The target is an S-protein homolog from Erythranthe guttata.

Target sequence: MASEKRKCIITPKYTIYVANSLPSDSPQLRLHCASKDDDLGFHNLTTGQIFKWDFCNSYIQNTLFFCHLWWGSKDRAFVVFSSKHRNECFSHSCYWEADPEGILFDGVYPPQILVKYYDWKNASGI

Starting minibinder sequence: NKFLEILESVSPKKQSEIFKLMMEAIEISEDEEETADQIYEIMSKAESADELLDMLKDLKKKLQ

All structures and binding effects described here are computed by a model, not measured.

## Round 1: Position 40

Substituting Y to M at position 40, in the binder's third helix, leaves computed binding about the same. The tyrosine hydrogen-bonds to the target's D75 and lies against its D75, A77 and K121. Methionine gives up the hydrogen bond but keeps that packing and adds the target's R76, which suggests that a sizeable, uncharged side chain is enough here. The starting sequence remains the best design so far.

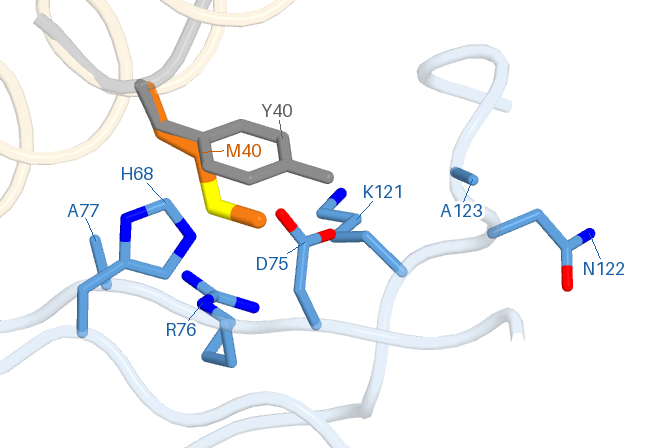
Y to M at binder position 40, with the old side chain gray, the new one orange, and target residues including D75, R76, A77 and K121 blue. These views use one predicted model apiece and draw its polar contacts as dashes; only those that persist from model to model count as bonds in the text.

## Round 2: Position 40

With Y to K at position 40, computed binding goes down sharply. The model cannot place this binder confidently, so there are no new contacts to inspect. Lysine is long and flexible like methionine, but its positive charge may sit badly near the target's R76 and K121.

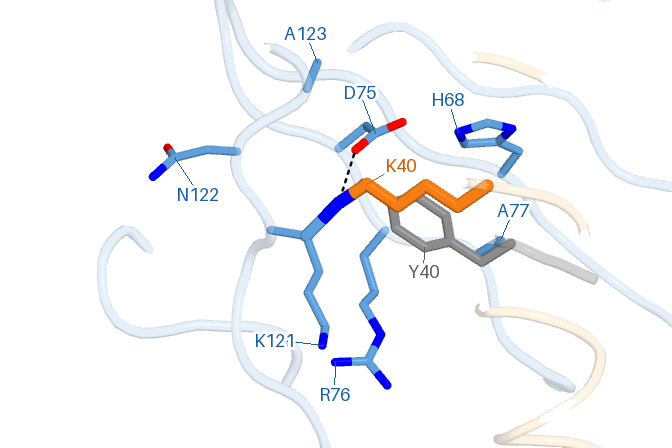
Y to K at binder position 40, shown with the target's D75, R76 and K121.

## Round 3: Position 23

Changing M to D at position 23, in the second helix, is predicted to be very harmful. Methionine rests on the target's S35, K36 and F66, while the aspartate variant yields no reliable binding arrangement. A short, charged side chain probably cannot replace that packing, and burying it would mean stripping away its water.

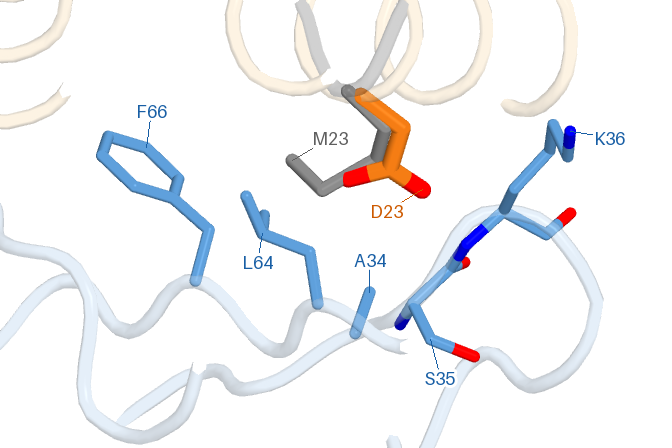
M to D at binder position 23, with the variant overlaid on the earlier design's pose beside the target's S35, K36 and F66.

## Round 4: Position 40

The substitution of Y to E at position 40 ranks far lower than the best design so far. Glutamate forms a salt bridge with the target's K121 and a hydrogen bond to the backbone of its A77, but also brings negative charge close to its D75. With both acidic and basic neighbors, this spot seems to suit an uncharged residue better than either charge.

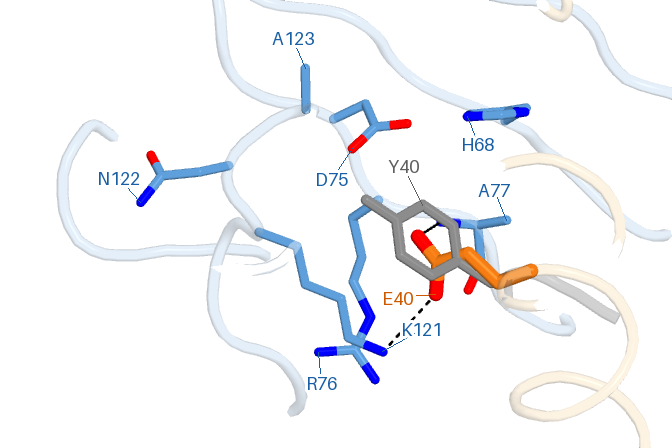
Y to E at binder position 40, alongside the target's D75, A77 and K121.

## Round 5: Position 32

Going from E to I at position 32, in the third helix, is expected to reduce affinity greatly. The glutamate hydrogen-bonds to the target's S82 and makes a salt bridge with its K84. Isoleucine can do neither and leans on the target's H85 instead, apparently a poor exchange for those polar links.

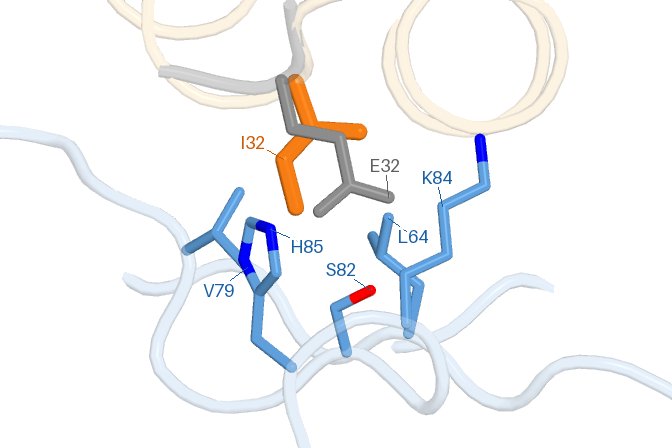
E to I at binder position 32, with the target's S82, K84 and H85.

## Round 6: Position 32

Computed binding falls steeply with E to Y at position 32. Tyrosine hydrogen-bonds to the target's N62 and packs against its L64, S82 and K84. However, the salt bridge and the hydrogen bond to S82 are gone, as is a backbone hydrogen bond from the binder's S29 to the target's K84. Extra packing does not appear to replace a well-placed negative charge.

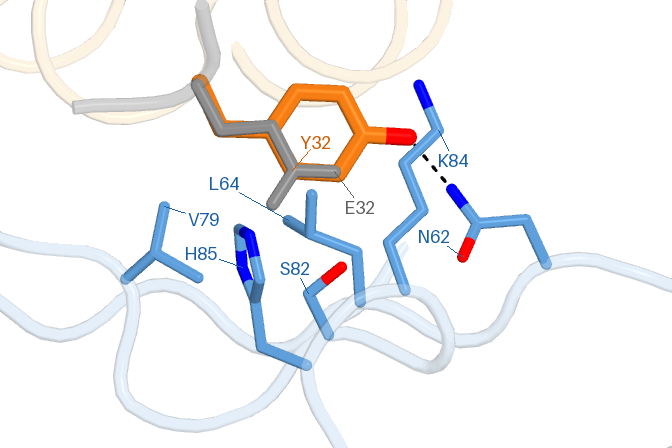
E to Y at binder position 32, among the target's N62, L64, S82 and K84.

## Round 7: Position 19

Replacing F to H at position 19, in the second helix, is predicted to be harmful. Phenylalanine lies against the target's H32, whereas histidine leaves that partner and touches the target's A34. The smaller, more polar ring probably covers this strand surface less well.

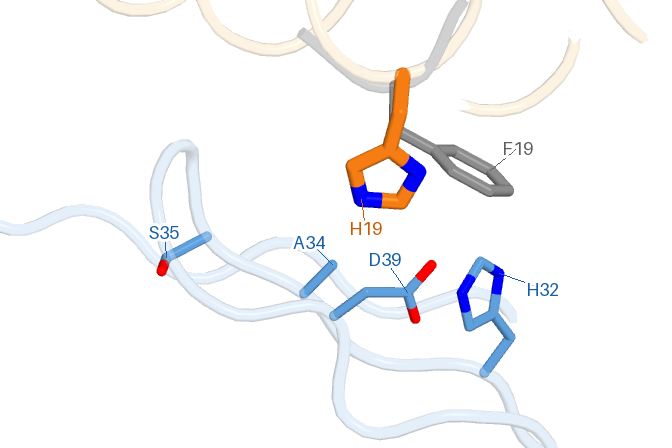
F to H at binder position 19, near the target's H32 and A34.

## Round 8: Position 26

With I to L at position 26, in the second helix, computed binding goes up. Isoleucine touches the target's L64, F66 and V79, and leucine keeps only L64 and F66. Around it, though, the binder's E32 gains packing on the target's L64 and K84, and the binder's M43 reaches the target's F66, while the binder's E27 lets go of L64.

Leucine branches farther from the backbone and generally suits helices better, so it may help the binder settle onto this hydrophobic patch. The substitution is carried forward in the new best design so far.

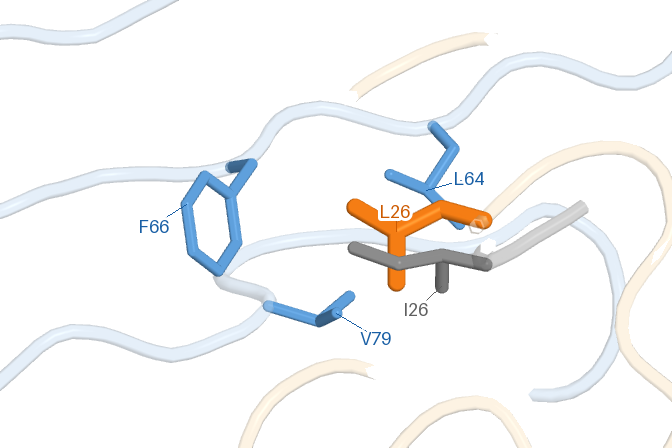
I to L at binder position 26, with the target's L64, F66 and V79.

## Round 9: Position 4

A substitution of L to Y at position 4, in the first helix, ranks much lower. Leucine packs against the target's aromatic F42 and W70. Tyrosine keeps F42 and hydrogen-bonds to the target's R30, but loses W70, and the binder's M43 slips off the target's F66. A compact hydrophobic side chain seems the better fit.

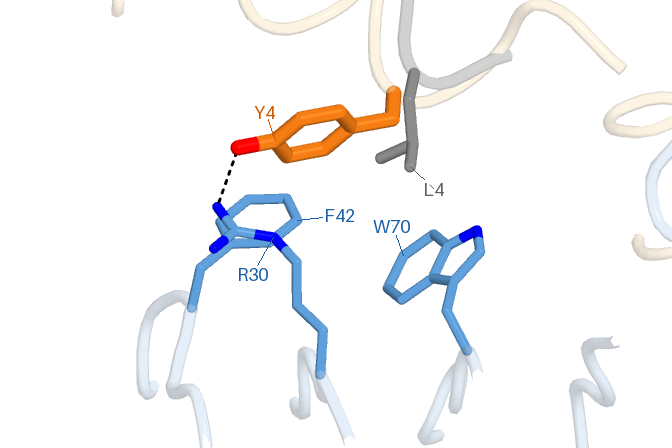
L to Y at binder position 4, beside the target's R30, F42 and W70.

## Round 10: Position 32

Made this time in the design carrying L26, E to Y at position 32 is predicted to be strongly harmful. Tyrosine packs on the target's L64, S82 and K84, but again forfeits glutamate's hydrogen bond to S82 and salt bridge with K84. Seeing this in both backgrounds strengthens the case that these polar contacts matter.

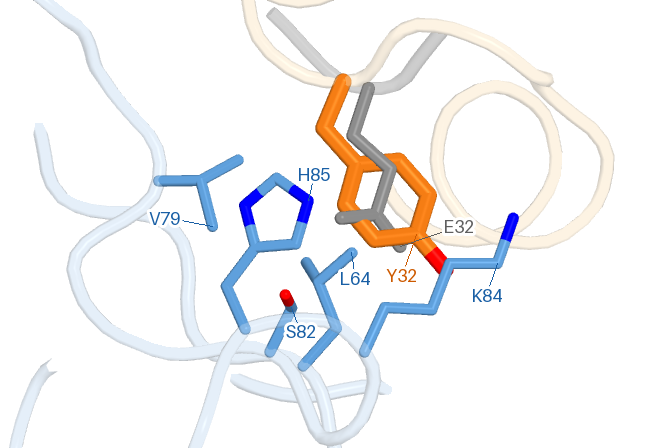
E to Y at binder position 32, shown with the target's L64, S82 and K84.

## Round 11: Position 36

Switching A to F at position 36, in the third helix, sends computed binding far down. Alanine sits directly against the target's F66, and with phenylalanine the model finds no convincing placement for the binder. Most likely there is no room for a ring where the helix comes so close to the target.

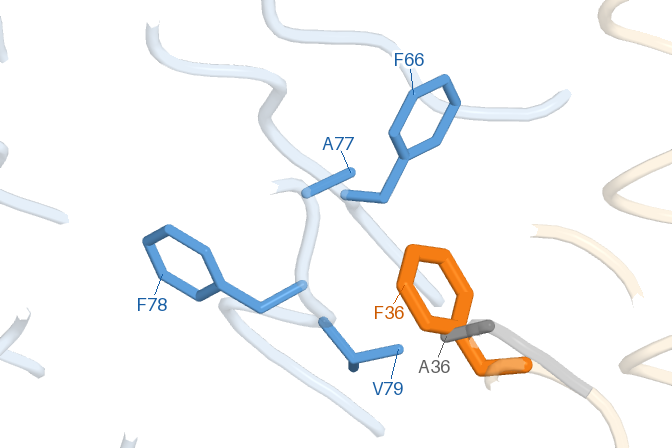
A to F at binder position 36, with the target's F66, A77, F78 and V79.

## Round 12: Position 43

The change of M to L at position 43, in the third helix, is predicted to be harmless, though no help. Methionine reaches the target's F66 and H68, while the shorter leucine only grazes H68. The binder's M22 picks up contact with F66, which may compensate. The best design so far keeps M43.

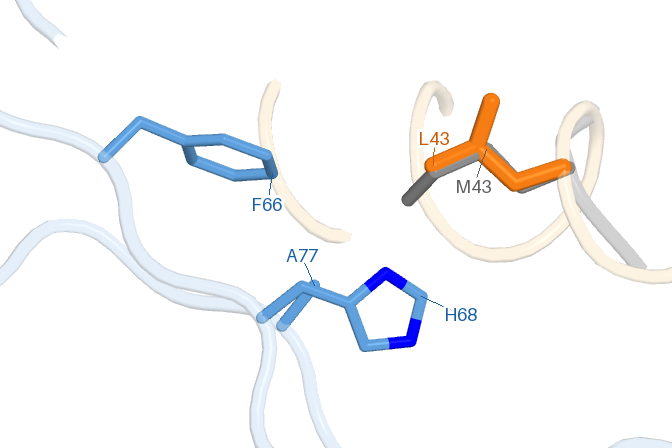
M to L at binder position 43, next to the target's F66 and H68.

## Round 13: Position 23

With M to F at position 23, the design ranks about level with the best design so far. Phenylalanine keeps methionine's contacts with the target's S35, K36 and F66 and adds its A34 and L64. Elsewhere, some contacts form while the binder's L7 and I39 lose theirs. Considering aspartate too, this position appears to need hydrophobic bulk without demanding one shape. M23 stays.

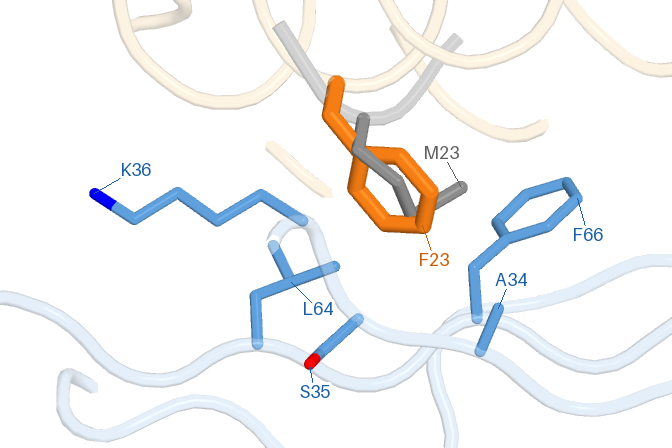
M to F at binder position 23, among the target's A34, S35, K36, L64 and F66.

## Round 14: Position 19

Substituting F to W at position 19 is expected to reduce affinity. Tryptophan still lies on the target's H32, but the binder's L7 loses contact with the target's F42, perhaps because the larger ring nudges the first helix. Phenylalanine seems to offer a balance of size and hydrophobicity that both histidine and tryptophan miss.

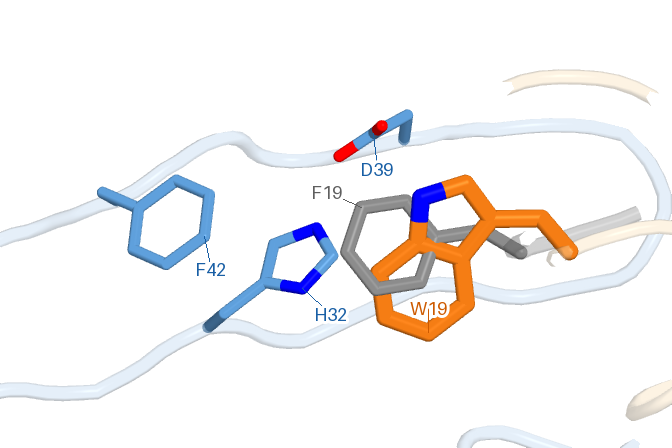
F to W at binder position 19, near the target's H32 and F42.

## Round 15: Position 33

Computed binding holds steady with E to K at position 33, in the third helix. Glutamate only brushes the target's Y118, and lysine packs against it. Such indifference to a charge reversal suggests that this position contributes little, and the substitution is not kept.

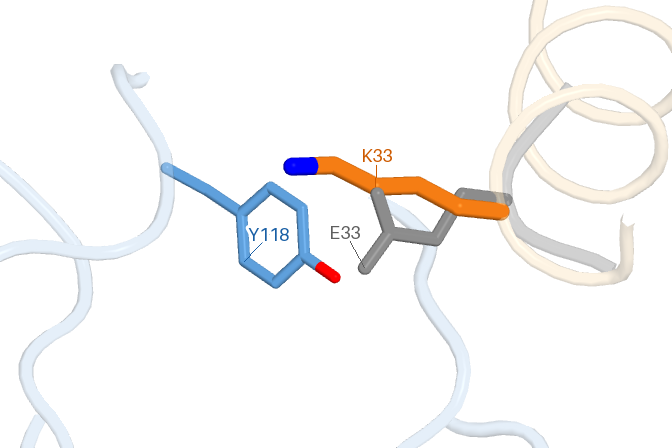
E to K at binder position 33, beside the target's Y118.

## Round 16: Position 22

Changing M to K at position 22, in the second helix, makes computed binding go down. Both side chains make only glancing contact with the target's F66. Packing even grows elsewhere, including between the binder's Y40 and the target's R76, so the contacts do not explain the drop.

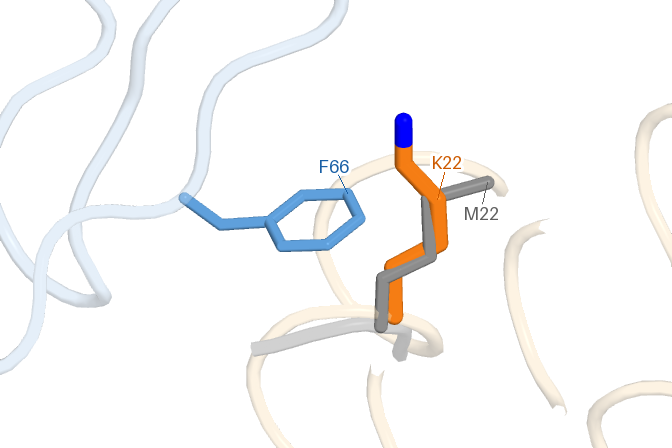
M to K at binder position 22, with the target's F66.

## Round 17: Position 22

The substitution of M to E at position 22 is expected to enhance affinity. Glutamate, too, hardly reaches the target's F66. The binder's Y40 gains contact with the target's R76, but it also does so with lysine, so that is unlikely to be the reason.

The opposite results for opposite charges hint at an electrostatic effect, either toward the target's basic residues or within the binder, though no direct contact shows it. E22 joins L26 in the best design so far.

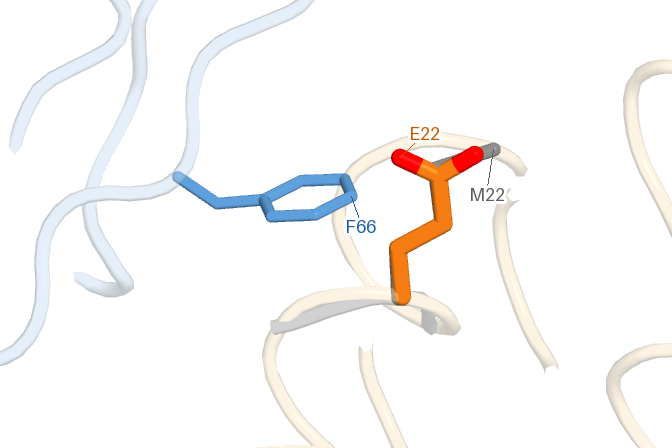
M to E at binder position 22, with the target's F66.

## Round 18: Position 44

Going from S to Y at position 44, in the third helix, ranks lower. Serine has no consistent target partner, whereas tyrosine packs against the target's H68, D75 and A123 and hydrogen-bonds to D75. The neighboring binder residue Y40 loses the target's R76 but bonds to the backbone of its N122. Crowding is possible, yet the contacts give no clear cause, and a larger interface evidently need not rank higher.

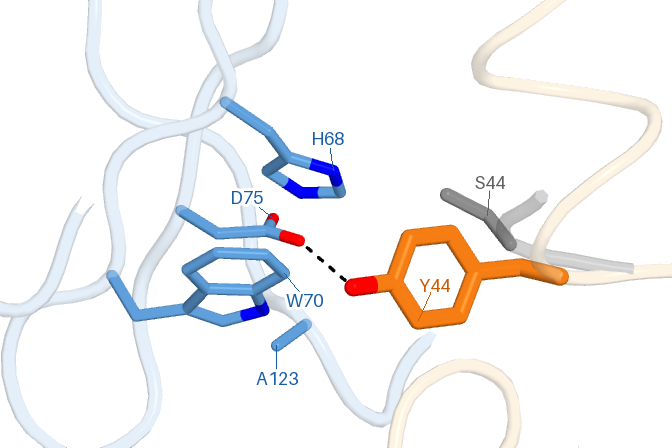
S to Y at binder position 44, alongside the target's H68, D75 and A123.

## Round 19: Position 29

With S to D at position 29, in the loop between the second and third helices, computed binding is essentially unchanged. Serine's backbone hydrogen-bonds to the target's K84, while aspartate scarcely meets that residue. The bond therefore looks dispensable, and the added negative charge brings no evident benefit. S29 stays.

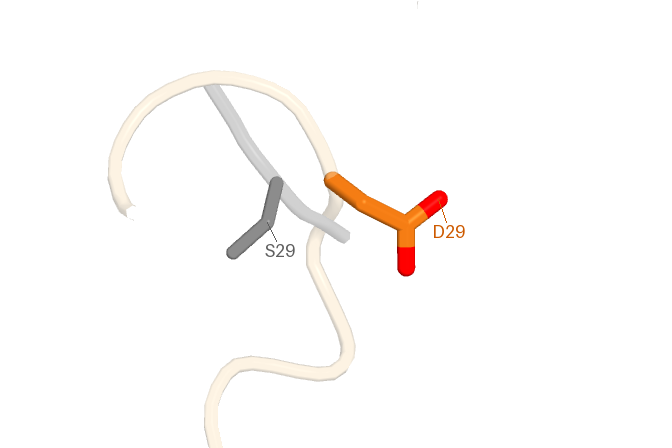
S to D at binder position 29, with no target residue close enough to be drawn.

## What the predictions favor

The best design overall carries I to L at position 26 and M to E at position 22. It ranks far higher than the start, and its interface is predicted with confidence.

Final sequence: NKFLEILESVSPKKQSEIFKLEMEALEISEDEEETADQIYEIMSKAESADELLDMLKDLKKKLQ

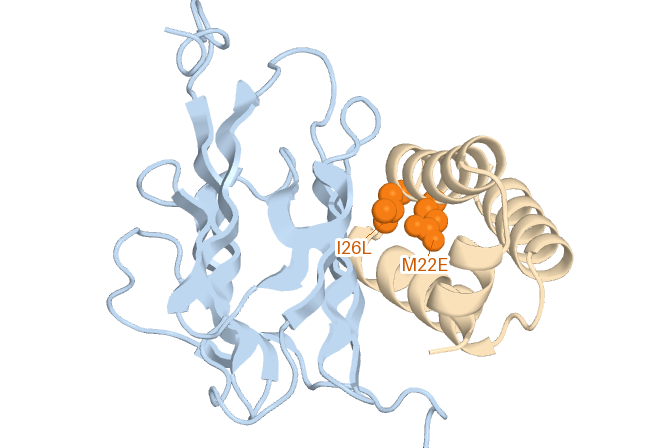
The final complex, with the target pale blue, the binder pale orange, and the side chains that differ from the start as orange spheres.

The predictions favor a closely fitted hydrophobic core around the target's F66 and L64. On the binder, that means leucine at 26, methionine or phenylalanine at 23, a small alanine at 36, and methionine or leucine at 43. Alongside it, the binder's F19 suits the target's H32 and F42, and its L4 suits the target's W70.

Charge is favored in particular places. The binder's E32 pairs with the target's S82 and K84, and no replacement tried comes close. Glutamate is also preferred at binder position 22, for less certain reasons. Binder position 40 does best with uncharged tyrosine or methionine, while 29 and 33 tolerate the changes tried. Salt bridges from the binder's E27 and D37 to the target's K36 and R76 appear in both the starting and final designs, but their importance is untested.

The predictions argue against either charge at binder position 40, aspartate at 23, lysine at 22, and larger aromatic side chains at 4, 19, 36 and 44. On this target, fit and charge placement appear to count for more than added contacts.